Side-chain swaps in a minibinder against a Luteococcus SRPBCC family protein

The surface this binder covers combines a helical stretch of the target, hydrophobic side chains from neighboring strands, and loops rich in glycine and proline. The target is an SRPBCC family protein from Luteococcus, and the binder is 94 residues long. Both the structures and the verdicts on whether a swap helps, hurts or leaves binding alone come from computation, with nothing measured.

Target sequence: MTMQYTCEAEIAVARARVVELMADGNRAAEWMPGLASYRAVEGERGRPGSVSELRFDGVPGSGEMIEKVERRDEEHLDVVYLLGPVRNVVHNRFVELPDGRTQWTAEHIFHLPPGMVEGIGEQGQAGFRTNTQRSMETFKAWCEANA

Starting binder: MSKFDKFSDEELDKLFDALDKAQEEIKDPEKVFLMPKAIYKAVEEGKTLEELLKIIEEFVKEIPEKYKDYGNKGGALQNEAIEFYYLKYKRRNR

Predicted structure:
């Protein structure tokens, strides 16, 4: 069973710099609110093939999210996030725009237990999309301030 | 280990029934998405079932002032919502 949506953001920063800033794991806590730790379990944090653990302050249950980086280059960032029974596949694309700006598109696909999608409901799914968009706008603002 | 372990099966059933009913009435996605966060916070503060049900009723009308800024908490907020909906799912399938 899946829940999916696509979000977009336009960043007033050159693509190479956007990708560089997003890949800097030492700065992840500056733009991911609540991030308490981000550490490699396998490979090097943020690199293709790596597996990392993320912990967020105040998250009940496991408190741990697993990040698996499938692909990372100047145009793509494909990541799988695992949290409990949920597998979130994220396909990020970065397109150069005129005047040195970047269009960032993020497709989110959540694989959930049967029936959980129904329990979230249509308005809940729209809420996940809205929250994702806000997260992207946070990175955008931070990226523009640190370019 | 859920913070909800202090509630009986009957109390949790009432909570999730009230949530389902509220979600049928709520058309604002932000209300639906922020409600799990508010409930988790209330449980952490030691609130009773009756107080949790009152929070749900308040969300049907409007987002209470103290929760209006929660939408800026990105991934942490999303993960709390996932854990909450997973708890609800497990209850339905017990």
């Amino acid at each position: 069973m899946t829940m999916q949506y696509t979000c977009e953001a336009e960043i007033a920063v050159a693509r190479a710099r956007v990708v560089e800033l997003m890949a800097d794991g030492n700065r992840a806590a500056e733009w991911m609110p609540g991030l308490a730790s981000y550490r490699a379990v396998e490979g090097e944090r943020g690199r293709p093939g790596s597996v990392s653990e993320l912990r967020f302050d105040g998250v009940p249950g496991s408190g741990e999210m697993i990040e698996k980086v499938e692909r990372r280059d100047e145009e793509h960032l494909d990541v799988v996030y695992l949290l409990g029974p949920v597998r979130n596949v994220v396909h990020n694309r970065f397109v150069e725009l005129p005047d040195g700006r970047t269009q960032w598109t993020a497709e989110h696909i959540f694989h959930l237990p049967p029936g959980m999608v129904e329990g979230i409901g249509e308005q809940g799914q729209a809420g996940f999309r809205t929250n994702t968009q806000r997260s992207m706008e946070t990175f955008k603002a931070w990226c523009e301030a640190n370019a | 280990m859920s913070k909800f372990d202090k509630f009986s099966d009957e109390e949790l059933d009432k909570l999730f029934d009230a949530l389902d009913k509220a979600q049928e009435e709520i058309k604002d996605p932000e209300k639906v998405f922020l409600m799990p966060k508010a409930i988790y916070k209330a449980v952490e503060e030691g609130k009773t079932l009756e107080e949790l049900l009152k929070i749900i009723e308040e969300f049907v009308k409007e987002i209470p002032e103290k929760y209006k800024d929660y939408g800026n908490k990105g991934g942490a907020l999303q993960n709390e919502a996932i854990e909450f909906y997973y708890l609800k799912y497990k209850r339905r399938n017990r």

The binder's third helix puts Phe33 against target Gly127, Phe128 and Asn131, and Glu30 in a salt bridge with target Arg134. Its fifth helix supplies Gln78, Ile82, Tyr85, Tyr86 and Tyr89, among others. Each variant is built on, and compared with, the best design so far, called the incumbent. Swaps come in groups, so explanations for any single one are inferences. Target residues are labeled as such, and all others belong to the binder.

The first variant carries Asp28Ser, Phe33Leu and Ala76His, and is predicted to bind worse. Leu33 still meets target Gly127 and Asn131 but loses Phe128. In the fifth helix, His76 gives up alanine's contact with target Phe56 and only grazes other residues, so it may be too bulky there. Loop position 28 stays marginal. The starting design remains the incumbent.

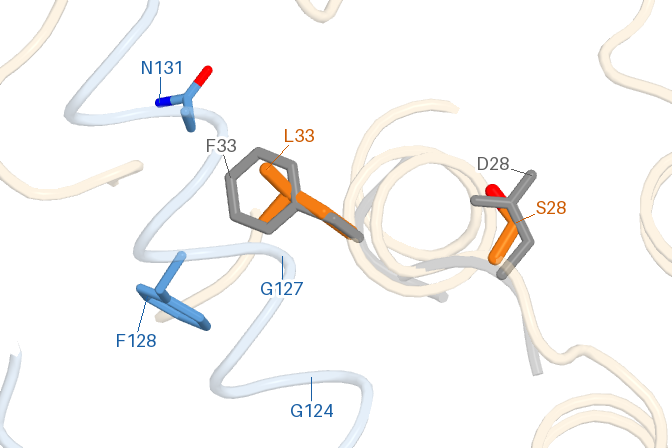
Phe33Leu and Asp28Ser near target Gly127, Phe128 and Asn131, with old side chains gray, new ones orange and target residues blue. Dashes in these pictures mark polar contacts in a single prediction; a bond that most other predictions lack is treated as absent in the text.

With Glu30Ile, Tyr40Glu and Tyr85Arg, predicted affinity falls sharply. No reliable bound arrangement emerges, so only the old contacts can guide us. The swaps remove the salt bridge partner of target Arg134, the ring against target Pro60, and the ring against target Gly119, Ile120 and Phe128. Charged side chains are plausibly poor substitutes on those nonpolar patches.

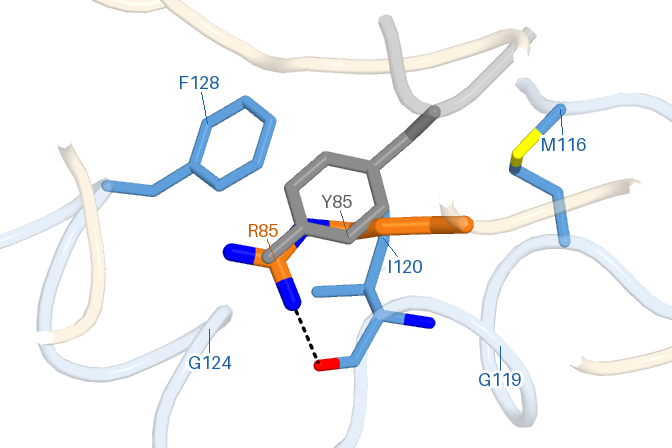
Tyr85Arg with target Gly119, Ile120 and Phe128.

Val32Trp, Gly71Ser and Tyr85Phe together rank worse. Trp32 adds a contact with target Ile120, and Ser71 makes a backbone hydrogen bond with target Arg134. However, Phe85 no longer covers target Gly119, and Lys88 loses its hydrogen bond to that glycine's backbone. The tyrosine hydroxyl may help seat this end of the helix.

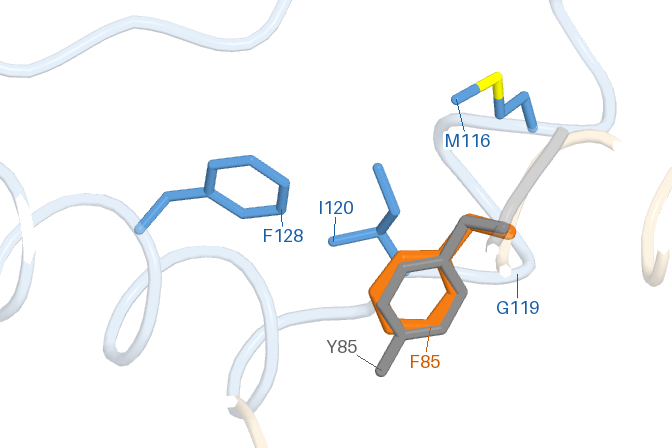
Tyr85Phe with target Gly119, Ile120 and Phe128.

Next come Gly71Asp, Glu83Val and Tyr86Ile, and the modelled interface deteriorates. Positions 71 and 83 contribute little before or after. Ile86 keeps target Pro85 but exchanges Met116 for Val86, suggesting that a short, branched side chain cannot span what the tyrosine does. Ala81 also loses touch with target Phe128.

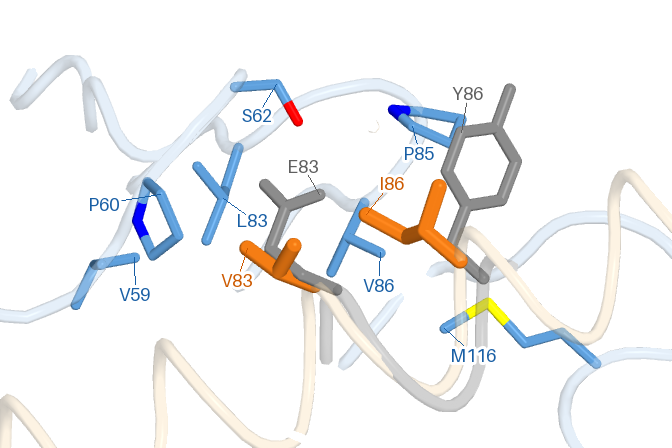
Tyr86Ile and Glu83Val near target Leu83, Pro85, Val86 and Met116.

The combination of Phe33Leu, Gly74Asn and Tyr89Phe is predicted to be neutral, so the incumbent stays. This time Leu33 retains the contacts of the phenylalanine, including target Phe128. Phe89 holds target Pro113, Gly115 and Met116 and adds Pro114, so its hydroxyl looks dispensable. Asn74 loses the backbone hydrogen bond to target Asn131, perhaps offset by Leu77 and Gln78 settling against that residue.

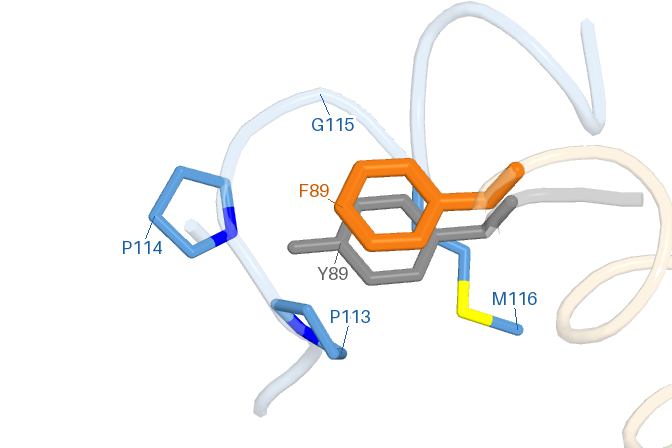
Tyr89Phe with target Pro113, Pro114, Gly115 and Met116.

A variant with Tyr40His, Tyr85Asn and Lys88Glu is predicted to bind far worse, and cannot be placed on the target with confidence. Asparagine is small and polar for the patch around target Ile120 and Phe128. Glutamate cannot donate the hydrogen bond that Lys88 gives the backbone of target Gly119. Either could matter, as could losing the tyrosine on target Pro60.

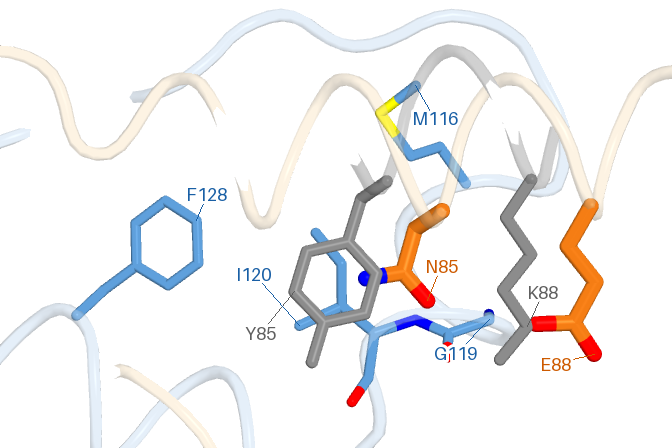
Tyr85Asn and Lys88Glu near target Gly119, Ile120 and Phe128.

For Val32Ala, Ala76Gly and Glu80Ala, predicted affinity rises. Each side chain shrinks and touches less: Ala32 keeps target Gln123 but not Gly124, Gly76 only brushes target Phe56, and Ala80 keeps target Pro60 but not Val59. The gains lie elsewhere, as Gln23 bonds to the backbone of target Gly119, Tyr40 reaches target Gly61, and Lys41 meets target Pro60. Less bulk may let the helices settle closer. This becomes the incumbent.

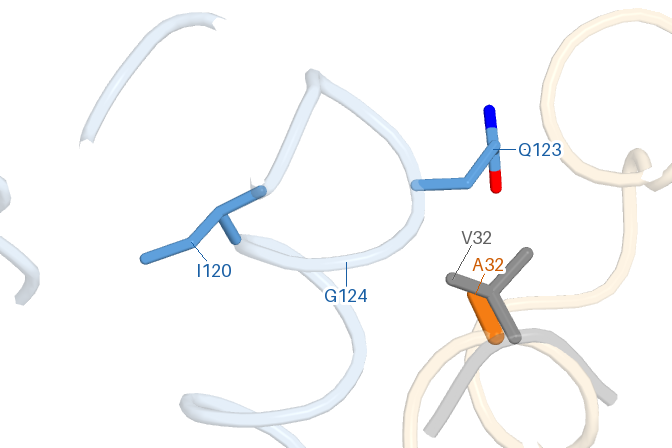
Val32Ala with target Ile120, Gln123 and Gly124.

Adding Lys41Glu, Leu77Gly and Glu83Asn leaves predicted affinity about level, and the swaps are not kept. Glu41 rests on target Pro60 as lysine does, and position 77 is marginal either way. In the incumbent, Glu83 hydrogen bonds with target Ser62, whereas Asn83 bonds to the backbone of target Gly61, which looks like a roughly even trade.

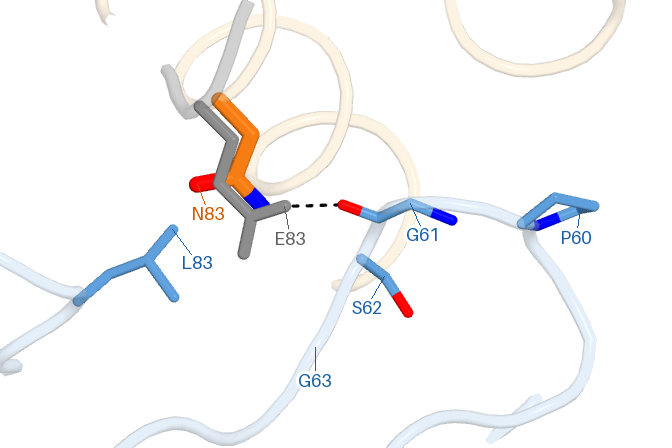
Glu83Asn with target Pro60, Gly61 and Ser62.

Lys31Arg, Lys37Arg and Ile82Thr are predicted to be strongly deleterious as a set. Position 31 stays clear of the target, and Arg37 gains a hydrogen bond to the backbone of target Gly58. The smaller, more polar Thr82 keeps target Val86 and picks up Leu83 but loses Met116 and Phe128. Glu44 and Asn79 also lose bonds to the backbone of target Gly61 and Glu64, respectively, so the cost may be spread out.

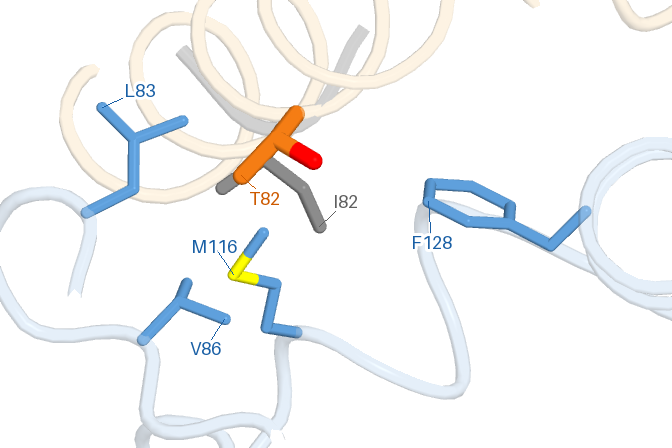
Ile82Thr with target Leu83, Val86, Met116 and Phe128.

Combining Lys41Glu, Asn72Asp and Ile82Thr gives a variant that ranks worse. Thr82 makes the same exchange as before, Glu41 now only skims target Pro60, and Asp72 has no lasting contact. Asn79 loses target Glu64 and Met65, and Glu83 loses target Gly61, hinting at a looser hold around that loop.

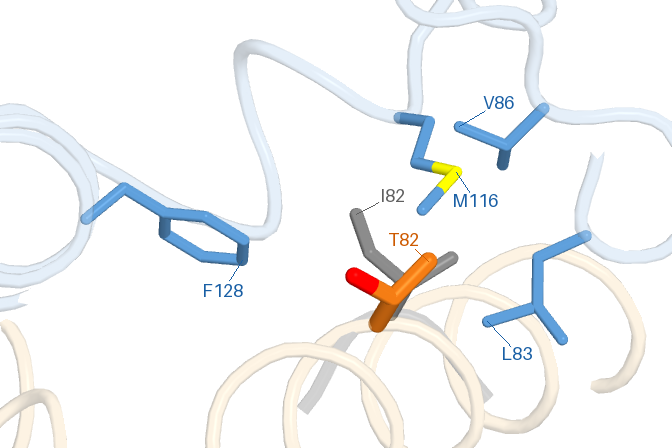
Ile82Thr beside target Leu83, Val86, Met116 and Phe128.

With Glu30Asp, Phe33Tyr and Tyr86Met, the modelled interface deteriorates badly. The contacts do not explain it. Asp30 keeps the salt bridge to target Arg134, Met86 keeps the tyrosine's partners, and Tyr33 even adds a hydrogen bond to target Asn131. Touching the same residues evidently need not mean fitting them equally well.

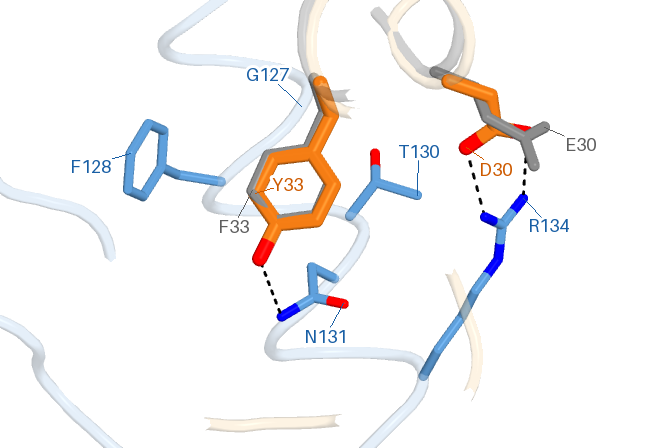
Phe33Tyr and Glu30Asp near target Phe128, Asn131 and Arg134.

The variant bearing Gly74Ser, Leu77Met and Tyr86Ile ranks much worse. Ser74 loses the backbone hydrogen bond to target Asn131, though the earlier Asn74 variant tolerates that loss, and Met77 finds no stable partner. Ile86 again falls short of target Met116, and here of Pro113 too. The contacts that Gln23, Tyr40 and Lys41 gained in the incumbent disappear.

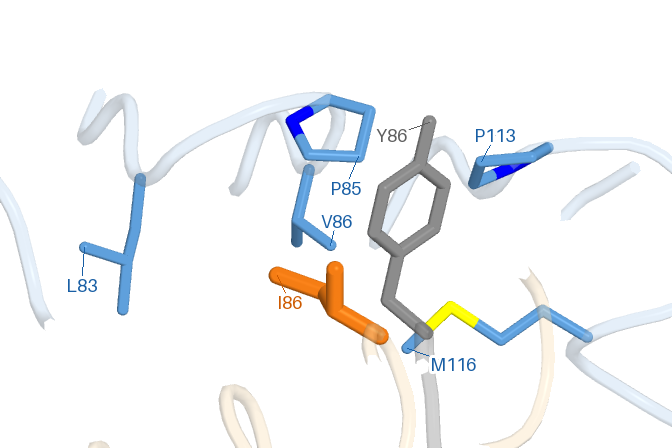
Tyr86Ile with target Pro85, Val86, Pro113 and Met116.

Lys37Arg, Lys41Glu and Glu83Asn are predicted to be beneficial, and all three carry forward. Asn83 bonds to the backbone of target Gly61 and leans on target Leu83, while Asn79 bonds to the backbone of target Ser62. Neutral amides suit such exposed backbone. Glu41 keeps target Pro60, and Arg37 just brushes target Val59. The earlier Glu41 and Asn83 variant is neutral, so having Arg37, retaining Leu77, or both may make the difference.

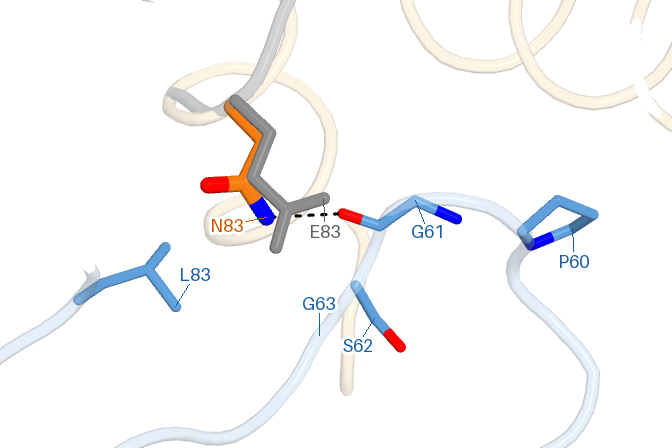
Glu83Asn beside target Gly61, Ser62 and Leu83.

On that background, Asn72Asp, Ala80Phe and Ile82Thr are predicted to bind better, giving a new incumbent. Phe80 lies against target Gly61, where the absence of a side chain leaves room for a flat ring. Arg37 now rests on target Pro60 and bonds to its backbone, and Asp28 makes a backbone hydrogen bond with target Gln123. Asp72 stays peripheral. Thr82 gives up target Phe110 and Phe128, so its part in the earlier losses seems to depend on context, and a firmer hold on the loop may compensate here.

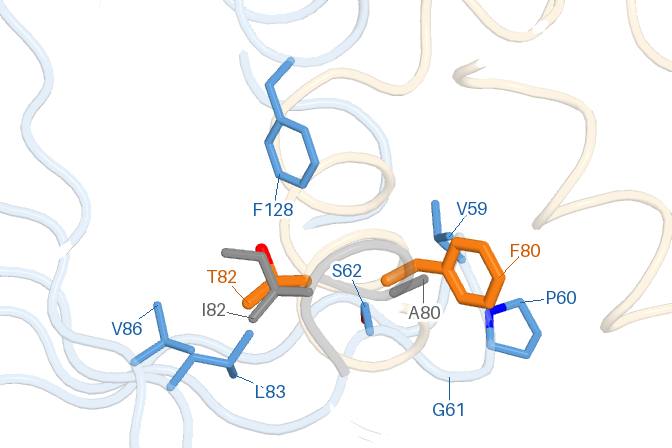
Ile82Thr and Ala80Phe near target Gly61, Leu83, Val86 and Phe128.

After Gln23Ser, Gly76Met and Lys88Ser, predicted affinity drops steeply, and no dependable complex is modelled. Gly76 sits near target Phe56, Val59 and Ser62, where methionine may not fit, echoing the His76 variant. Serine is probably too short to replace the bond from Lys88 to target Gly119. Gln23 has only faint contacts to lose.

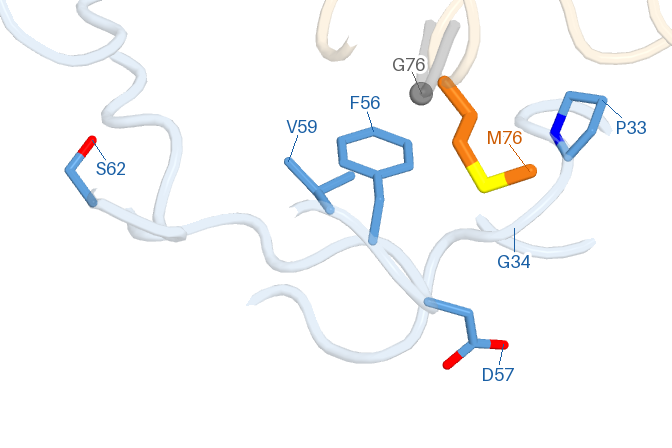
Gly76Met with target Phe56, Val59 and Ser62.

Tyr40His, Leu77Met and Tyr85Phe yield a variant predicted to bind much worse. His40 adds target Gly61 and Met77 settles against target Val59, but Phe85 once more loses target Gly119. Arg37 lets go of target Pro60 and Asp28 of target Gln123, which suggests a shift along the third helix.

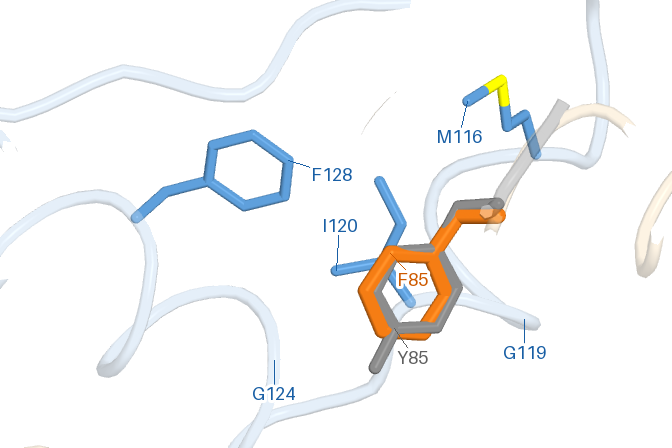
Tyr85Phe beside target Gly119, Ile120 and Phe128.

With Phe33Tyr, Lys73Asp and Leu77Asn, the design ranks far worse. Tyr33 loses target Phe128, Asp73 moves from target Val59 to target Pro33, and Asn77 only grazes target Asn131. The same Arg37 and Asp28 contacts vanish. Both Tyr33 variants fare poorly, so a hydroxyl may be unwelcome against the target helix.

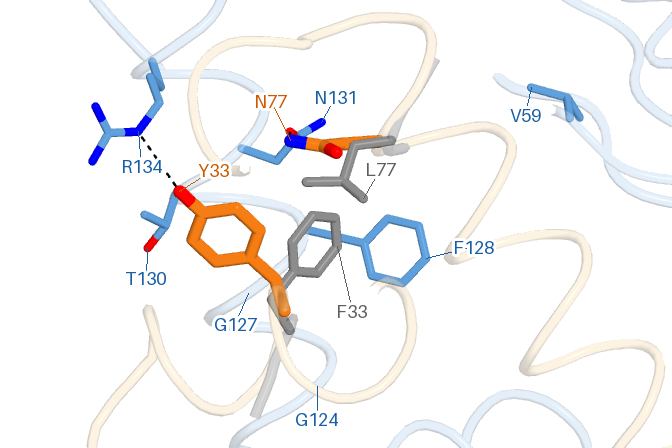
Phe33Tyr and Leu77Asn near target Val59, Phe128 and Asn131.

The best design overall is the incumbent formed by Asn72Asp, Ala80Phe and Ile82Thr, which also carries Val32Ala, Lys37Arg, Lys41Glu, Ala76Gly and Glu83Asn. It ranks far better than the start, and its interface is predicted with confidence.

Final binder: MSKFDKFSDEELDKLFDALDKAQEEIKDPEKAFLMPRAIYEAVEEGKTLEELLKIIEEFVKEIPEKYKDYGDKGGGLQNFATNFYYLKYKRRNR

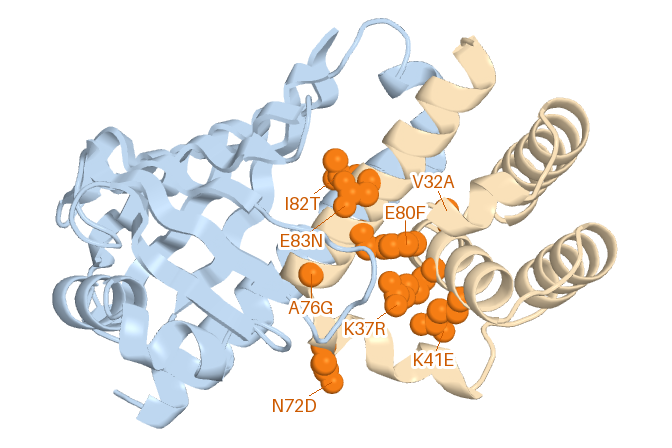
The final complex, with the target pale blue, the binder pale orange and side chains that differ from the start as orange spheres.

For this target, the predictions favor keeping the aromatic framework: Phe33 and Tyr85 around target Phe128, Tyr40 on target Pro60, and Tyr86 spanning target Pro85 and Met116. Leucine at 33 and phenylalanine at 89 can be tolerated. The best design also retains Glu30 for target Arg134, Gln78 for target Thr132, and Lys88 for the backbone of target Gly119.

Along the target loop from Val59 to Ser62, the predictions favor hydrogen bond donors such as Arg37 and Asn83, with a flat ring at 80. Small side chains suit 32 and 76, while threonine at 82 appears in an improved design only alongside those loop contacts. They argue against bulk at 32 or 76, tyrosine at 33, and replacing Tyr40, Tyr85, Tyr86 or Lys88, although no swap is tested alone.